Binding the molybdopterin synthase sulfur carrier subunit with a helical minibinder

The target was the molybdopterin synthase sulfur carrier subunit from Actinomycetes, a small protein that delivers sulfur during molybdenum cofactor synthesis.

Target sequence: MQLTVRYFAGARAAAGRTEETAPAGRSLDELTTELAERHGERLAAVLRVASFLVDGVACHDRQVPLPAGATIDVLPPFAGG

Starting binder, 82 residues: SALVREIERLIPRVERALADYREAAGDDPKALEILALIERLFRRTVDAFFNEPNSAAKQRERIEEAKDVLELARYYGAKLRQ

Predicted complex (target, then binder):
């Protein structure tokens, strides 16, 4: 099963798209590395500081394996944290 | 302008979706964390639209961001109620 990545606000501008798929069997750390390689430094910078929702749940541990078929929402950083 | 009217129509819809989310979230700390993230995105988007110098292209971008906020609030609100 593949992962679905959805980009919001400035993350969407940096990725150049609203969503894409990625191979399963990834942690957030692995996924973000692959996405940065696909799309370049503007997205890489966003991903380093973004918040991530995994199937609607905030995910702070980037090394935990993502559930199969997960939807990953990329929310860019905002003040007031 | 047409772009101002468009975002002004979106704002109350987003506010309603966030209010519904907050009611469903109650005191659940994970749900409240997600709400805080979505509210920050919303406030940044609205602030940028009204309080920064923007081209029409940038204003349209802010409107798309507001639509994304609405979708996000509705999506996670629905998941809470499951």

The site centered on a hydrophobic patch of target strand residues, Phe8, Leu53 and Leu75, bordered by the charged Arg6, Arg12 and Asp73. A loop from Asp55 to His60 and the tail from Pro76 to Gly81 completed it. The binder faced this surface with its second and third helices.

All structures and binding outcomes here were computed, and none was measured. Each mutant was made from, and compared with, the best design so far, called the parent.

The first mutant was p.Asp68Lys + p.Leu72Lys, in helix 3. Asp68 had packed on target Phe8 and formed a salt bridge with target Arg12, while Leu72 had rested on target Phe8 and Leu75. The pair was expected to hurt binding. The model could not place the mutant reliably. A reversed charge beside arginine and a new charge on a hydrophobic patch were both plausible causes.

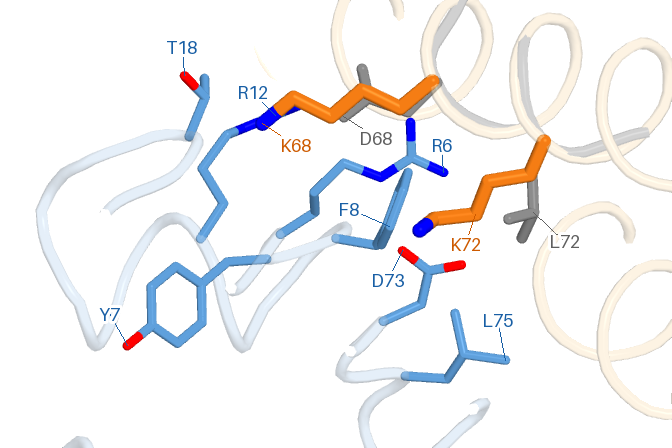
Binder p.Asp68Lys + p.Leu72Lys overlaid on the parent's pose near target Phe8, Arg12 and Leu75, with old side chains gray, new ones orange and target residues blue. Throughout, dashed lines are the polar contacts of just the one model drawn; the text goes by what most predictions agree on, which may be fewer bonds.

In helix 2, p.Leu41Gln replaced a leucine that lay against target Ala9 and Phe78. By the model, this mutant was far more likely to bind, and it became the parent. Gln41 still packed on Phe78 and now hydrogen-bonded to its backbone. The amide probably suited the tail because it could satisfy an exposed backbone group, which leucine cannot do. Elsewhere, binder Ile34 gained target Gly56 and Val57, and binder Arg62 reached target Ala79, while binder Leu37, Arg40 and Glu65 each gave up some packing.

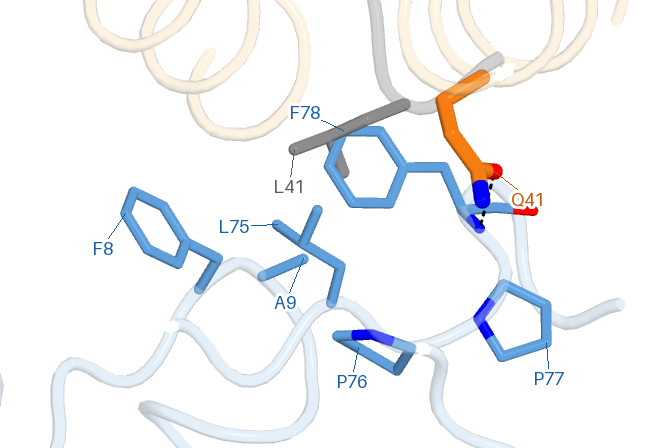
Binder p.Leu41Gln beside target Ala9, Pro76 and Phe78.

The mutant p.Ile34Tyr + p.Leu37His altered two more helix 2 residues. Ile34 had covered target Leu53, Gly56, Val57 and Ala58, whereas Leu37 only grazed target Ser51, Leu53 and Leu75. The combination was computed to be strongly unfavorable. Tyr34 retained only Leu53 and Gly56, and His37 brushed Ser51 and Leu75. Rings with polar groups may have fitted this largely nonpolar surface poorly, although this mutant could not apportion the blame.

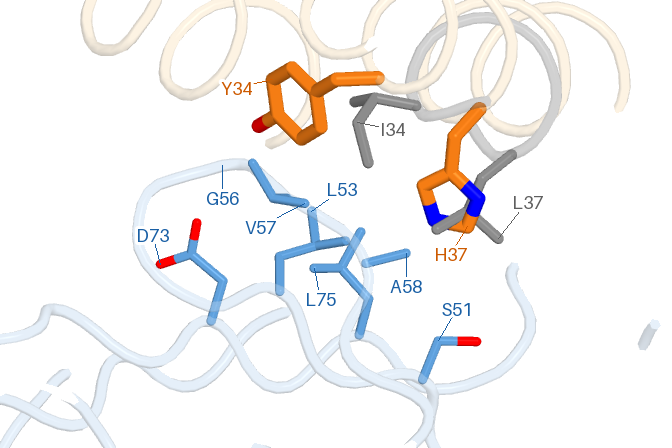
Binder p.Ile34Tyr + p.Leu37His facing target Ser51, Leu53, Gly56 and Leu75.

With p.Leu72Tyr, an aromatic ring replaced the leucine seated on target Phe8 and Leu75. Affinity was expected to fall sharply. No dependable complex emerged, but the result suggested that the spot tolerated either extra bulk or a hydroxyl badly.

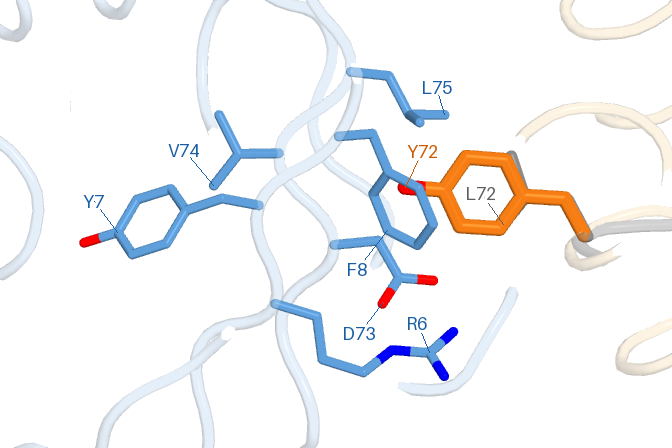
Binder p.Leu72Tyr superimposed on the parent's pose near target Phe8 and Leu75.

Next came p.Thr45Trp + p.Tyr76Phe. Thr45, in helix 2, had sat at the edge of target Phe78 and Ala79. Tyr76, in helix 3, had packed on target Asp55, Gly56 and Asp73, hydrogen-bonding to Asp73 and the Gly56 backbone. The model judged the mutant much less likely to bind and left its placement uncertain. Phenylalanine lacks tyrosine's hydrogen-bonding hydroxyl, and tryptophan may have crowded the tail; either could have sufficed.

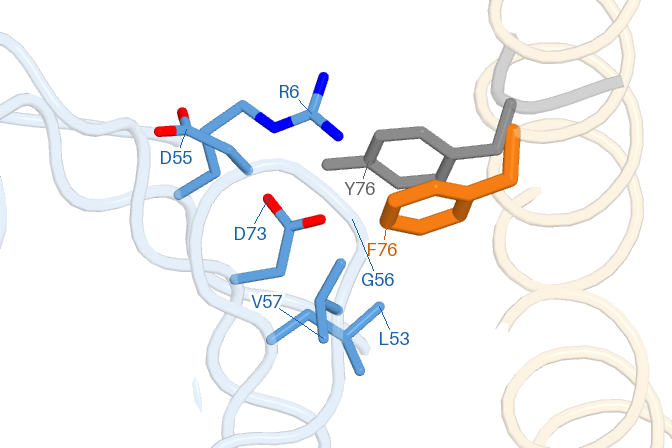
Binder p.Tyr76Phe laid onto the parent's pose near target Asp55, Gly56 and Asp73.

The substitution p.Gln41Ile exchanged the glutamine that packed on target Phe78 and bonded to its backbone. It was expected to hurt considerably, and no convincing binding arrangement was found. Like the original leucine, isoleucine has no side-chain group for hydrogen bonding, which supported the inference that the amide mattered.

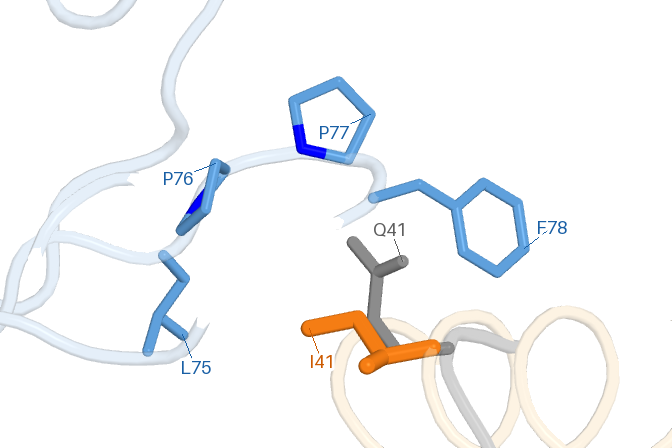
Binder p.Gln41Ile next to target Pro76, Pro77 and Phe78.

At the same position, p.Gln41Tyr put a phenol in place of the amide that engaged target Phe78. This change was computed to be highly unfavorable, again without a trustworthy complex. Tyrosine can hydrogen-bond, but its hydroxyl sits at the far end of a rigid ring, so reach and shape probably counted as well as polarity.

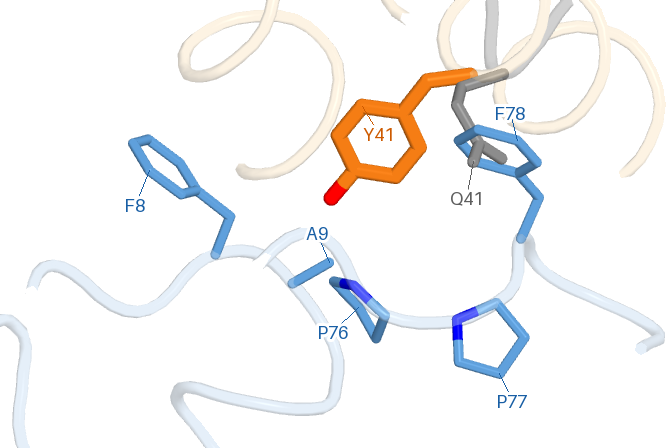
Binder p.Gln41Tyr near target Phe8, Ala9 and Phe78.

Tested alone, p.Leu37His replaced the leucine that lightly touched target Ser51, Leu53 and Leu75. The predicted result was a large loss of affinity. His37 remained in faint contact with Ser51 and Leu75, a change too small to explain much, though a polar ring may have been unwelcome beside the target's leucines. Histidine was thus enough for a large setback without Tyr34, whose own effect stayed unknown.

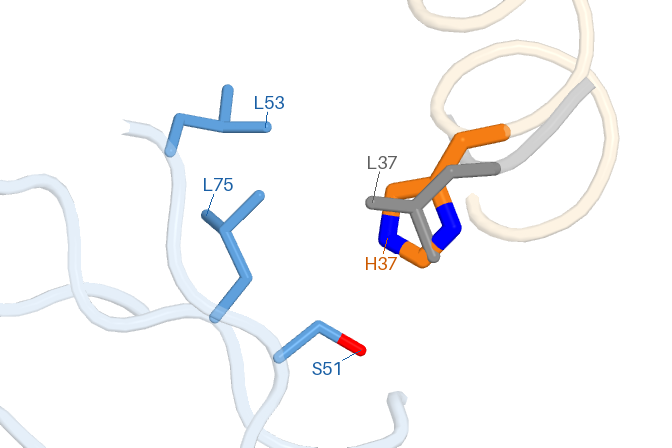
Binder p.Leu37His opposite target Ser51, Leu53 and Leu75.

Earlier in helix 2, p.Glu33Tyr changed a glutamate that packed on target Ala58 and hydrogen-bonded to target His60. Binding became far less likely, by the model. Tyr33 leaned on both residues but made no hydrogen bond, suggesting that packing could not stand in for a carboxylate able to reach the histidine.

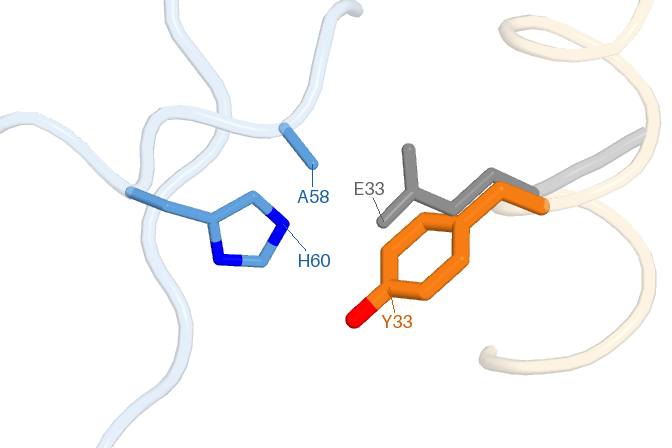
Binder p.Glu33Tyr with target Ala58 and His60.

The substitution p.Leu72Phe revisited the leucine lying on target Phe8 and Leu75. It was expected to reduce affinity greatly, and the model settled on no reliable complex. Since phenylalanine has no hydroxyl, polarity alone could not explain tyrosine's result. With lysine also disfavored, albeit in a double mutant, the position appeared to need a nonpolar side chain of leucine's size and shape.

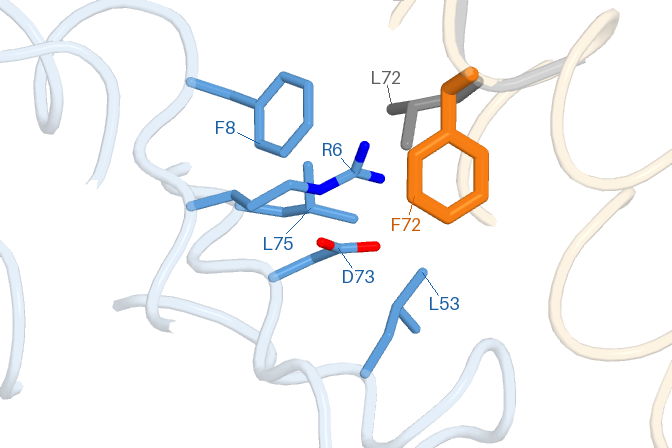
Binder p.Leu72Phe overlaid on the parent's pose beside target Phe8, Leu53 and Leu75.

In p.Leu37Ile + p.Arg44Glu, the lightly engaged Leu37 changed along with a helix 2 arginine that packed on target Gly81 and bonded to its backbone. Together they were computed to be very unfavorable. Ile37 skimmed target Leu53, Ala58 and Leu75, while Glu44 left Gly81 and only grazed target Phe78 and Ala79. Binder Gln41 also moved its backbone bond from target Phe78 to Pro76. A weakened hold on the tail was a reasonable explanation, but Ile37 could have contributed.

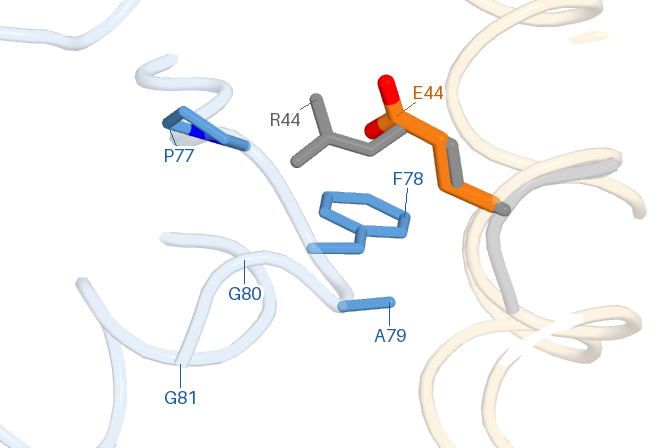
Binder p.Arg44Glu along the target tail from Pro77 to Gly81.

The mutant p.Leu37Ile + p.Gln41Arg altered both the leucine near target Leu53 and the glutamine bonded to target Phe78. The pair was expected to hurt badly, and its position on the target was unresolved. Arginine can donate hydrogen bonds but may have been too long here. Because isoleucine was never tried alone at position 37, neither substitution could be singled out.

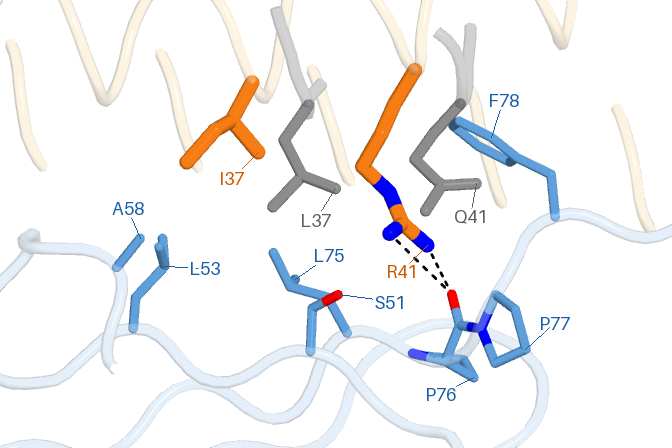
Binder p.Leu37Ile + p.Gln41Arg near target Leu53, Leu75 and Phe78.

With p.Ile34Leu, an isomer replaced the residue spanning target Leu53, Gly56, Val57 and Ala58. This was expected to enhance affinity, and the mutant became the parent. Leu34 touched only Leu53 and Gly56, while binder Arg44 gained a bond to the backbone of target Phe78. Tyr34 had touched the same two residues, so those contacts did not explain the gain. Leucine's shape and greater preference for helices may have helped seat helix 2.

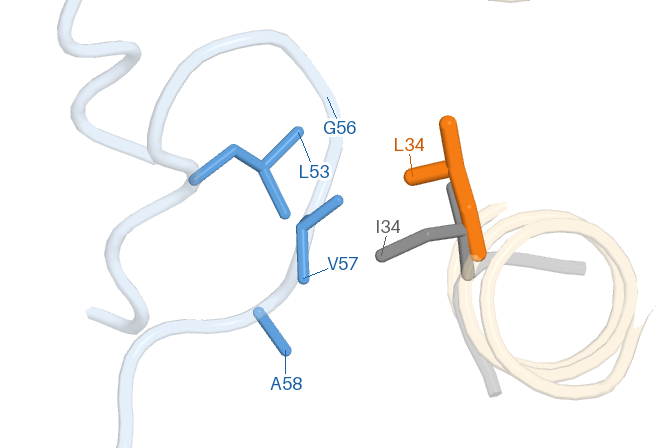
Binder p.Ile34Leu against target Leu53, Gly56, Val57 and Ala58.

The pair p.Glu33Asp + p.Arg62Gln shortened the glutamate that contacted target Ala58 and His60 and replaced a helix 3 arginine resting on target Ala79. The model rated this mutant less likely to bind. Asp33 made no lasting contact, probably for lack of reach. Binder Gln62 and Glu65 bonded to the backbone of target Gly80, and binder Ala48 packed there, but binder Gln41 lost its bond to target Phe78 and binder Val69 lost its packing on that residue. The new tail contacts apparently did not offset the losses.

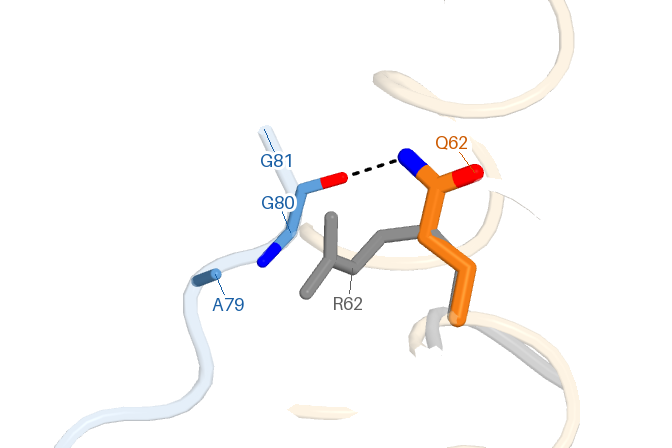
Binder p.Arg62Gln near target Ala79, Gly80 and Gly81.

The substitution p.Tyr76Arg replaced the ring that packed on target Asp55, Gly56 and Asp73 and hydrogen-bonded to the latter two. A steep drop in affinity was predicted. Arg76 still lay on Asp55 and Gly56 and formed a salt bridge with Asp73, but it lost the Gly56 bond and came close to the positive target Arg6. Repulsion may have played a part, and neither replacement tried here offered tyrosine's combination of ring and hydroxyl.

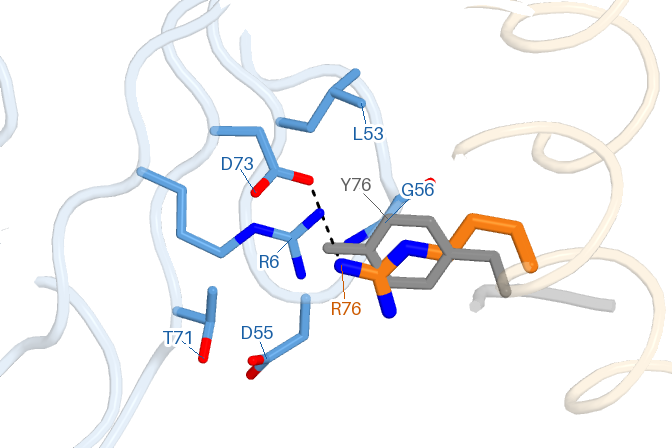
Binder p.Tyr76Arg among target Arg6, Asp55, Gly56 and Asp73.

In p.Arg62Lys + p.Glu71Leu, both in helix 3, the arginine had touched target Ala79 and the glutamate had formed a salt bridge with target Arg6. Predicted binding was essentially unchanged, so the parent was retained. Lys62 had no persistent partner, Leu71 packed on target Phe8, and binder Arg44 lost its bond to target Phe78. The new packing may have balanced these losses, or the lost contacts may have mattered little.

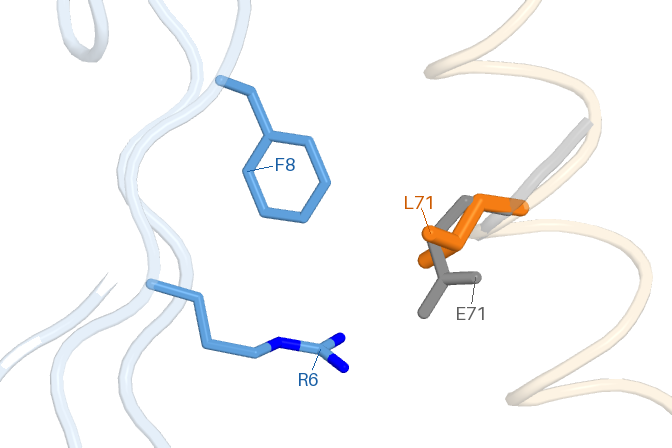
Binder p.Glu71Leu beside target Arg6 and Phe8.

Near the start of helix 1, p.Ala2Pro changed a residue with no regular target contact. It was computed to be neutral and was not carried forward. Pro2 also stayed clear of the target, and proline is generally tolerated in the first turn of a helix.

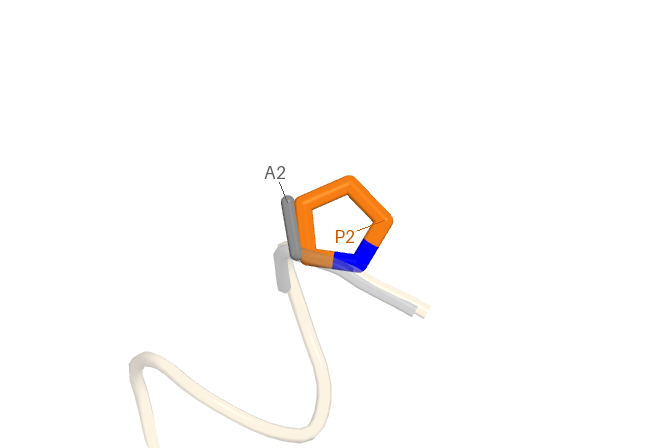
Binder p.Ala2Pro, with no target residue near enough to be drawn.

The mutant p.Ile38Leu + p.Tyr75Lys combined a helix 2 position that made no consistent target contact with a helix 3 tyrosine that packed on target Arg6. The pair was expected to help, and it became the parent. Leu38 remained off the interface, and Lys75 sat near the like charge of Arg6. Binder Gln41 added a bond to the backbone of target Pro76, while binder Tyr76 lost its bond to target Gly56. These mixed changes did not clearly explain the gain. Leu38 might have adjusted the binder's internal packing, but neither substitution was tested alone.

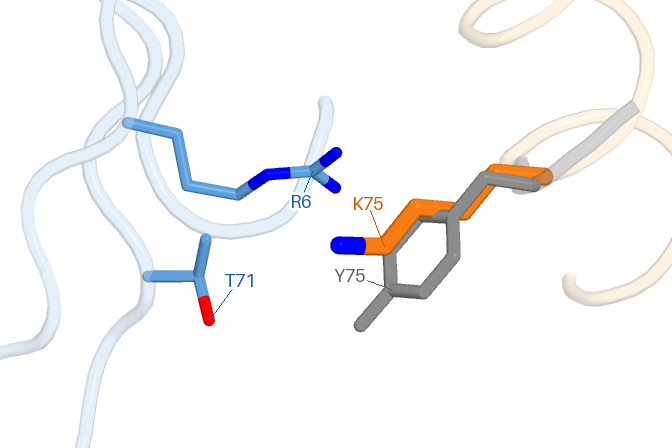
Binder p.Tyr75Lys near target Arg6 and Thr71.

The best design overall therefore carried p.Ile34Leu + p.Ile38Leu + p.Leu41Gln + p.Tyr75Lys. By the model, it was far more likely to bind than the starting design, and its interface was predicted with confidence.

Final binder: SALVREIERLIPRVERALADYREAAGDDPKALELLALLERQFRRTVDAFFNEPNSAAKQRERIEEAKDVLELARKYGAKLRQ

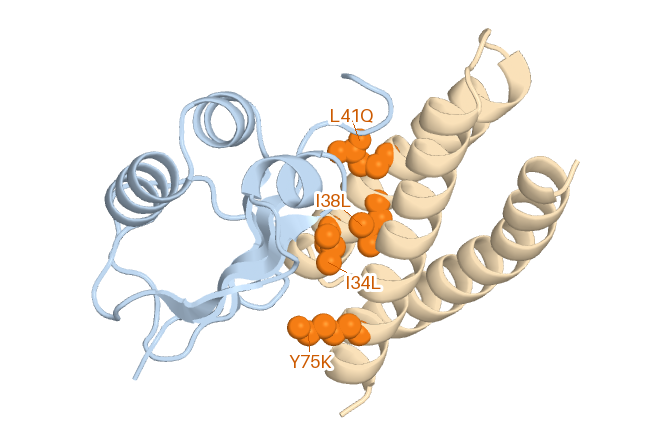
The whole final complex, with the target pale blue, the binder pale orange and side chains that differ from the start shown as orange spheres.

The predictions favored a binder that paired compact hydrophobic packing with well-placed hydrogen bonds. On the target's nonpolar patch, they favored binder Leu72 against Phe8 and Leu75, binder Leu34 against Leu53, and leucine at the lightly touching position 37. Along the target tail, they favored binder Gln41, bonded to the Pro76 and Phe78 backbone, with binder Arg44 bonding to Phe78 and Gly81.

Around the rim, the preferred design kept binder Glu33 reaching target His60, Tyr76 bonding to target Asp73, and Asp68 pairing with target Arg12, although the evidence for Arg44 and Asp68 came only from double mutants. Binder positions 62 and 71 appeared more forgiving. The predictions argued against aromatic rings at binder positions 33, 37, 41 and 72, purely nonpolar side chains at 41, and arginine at 76, even though it supplied a salt bridge.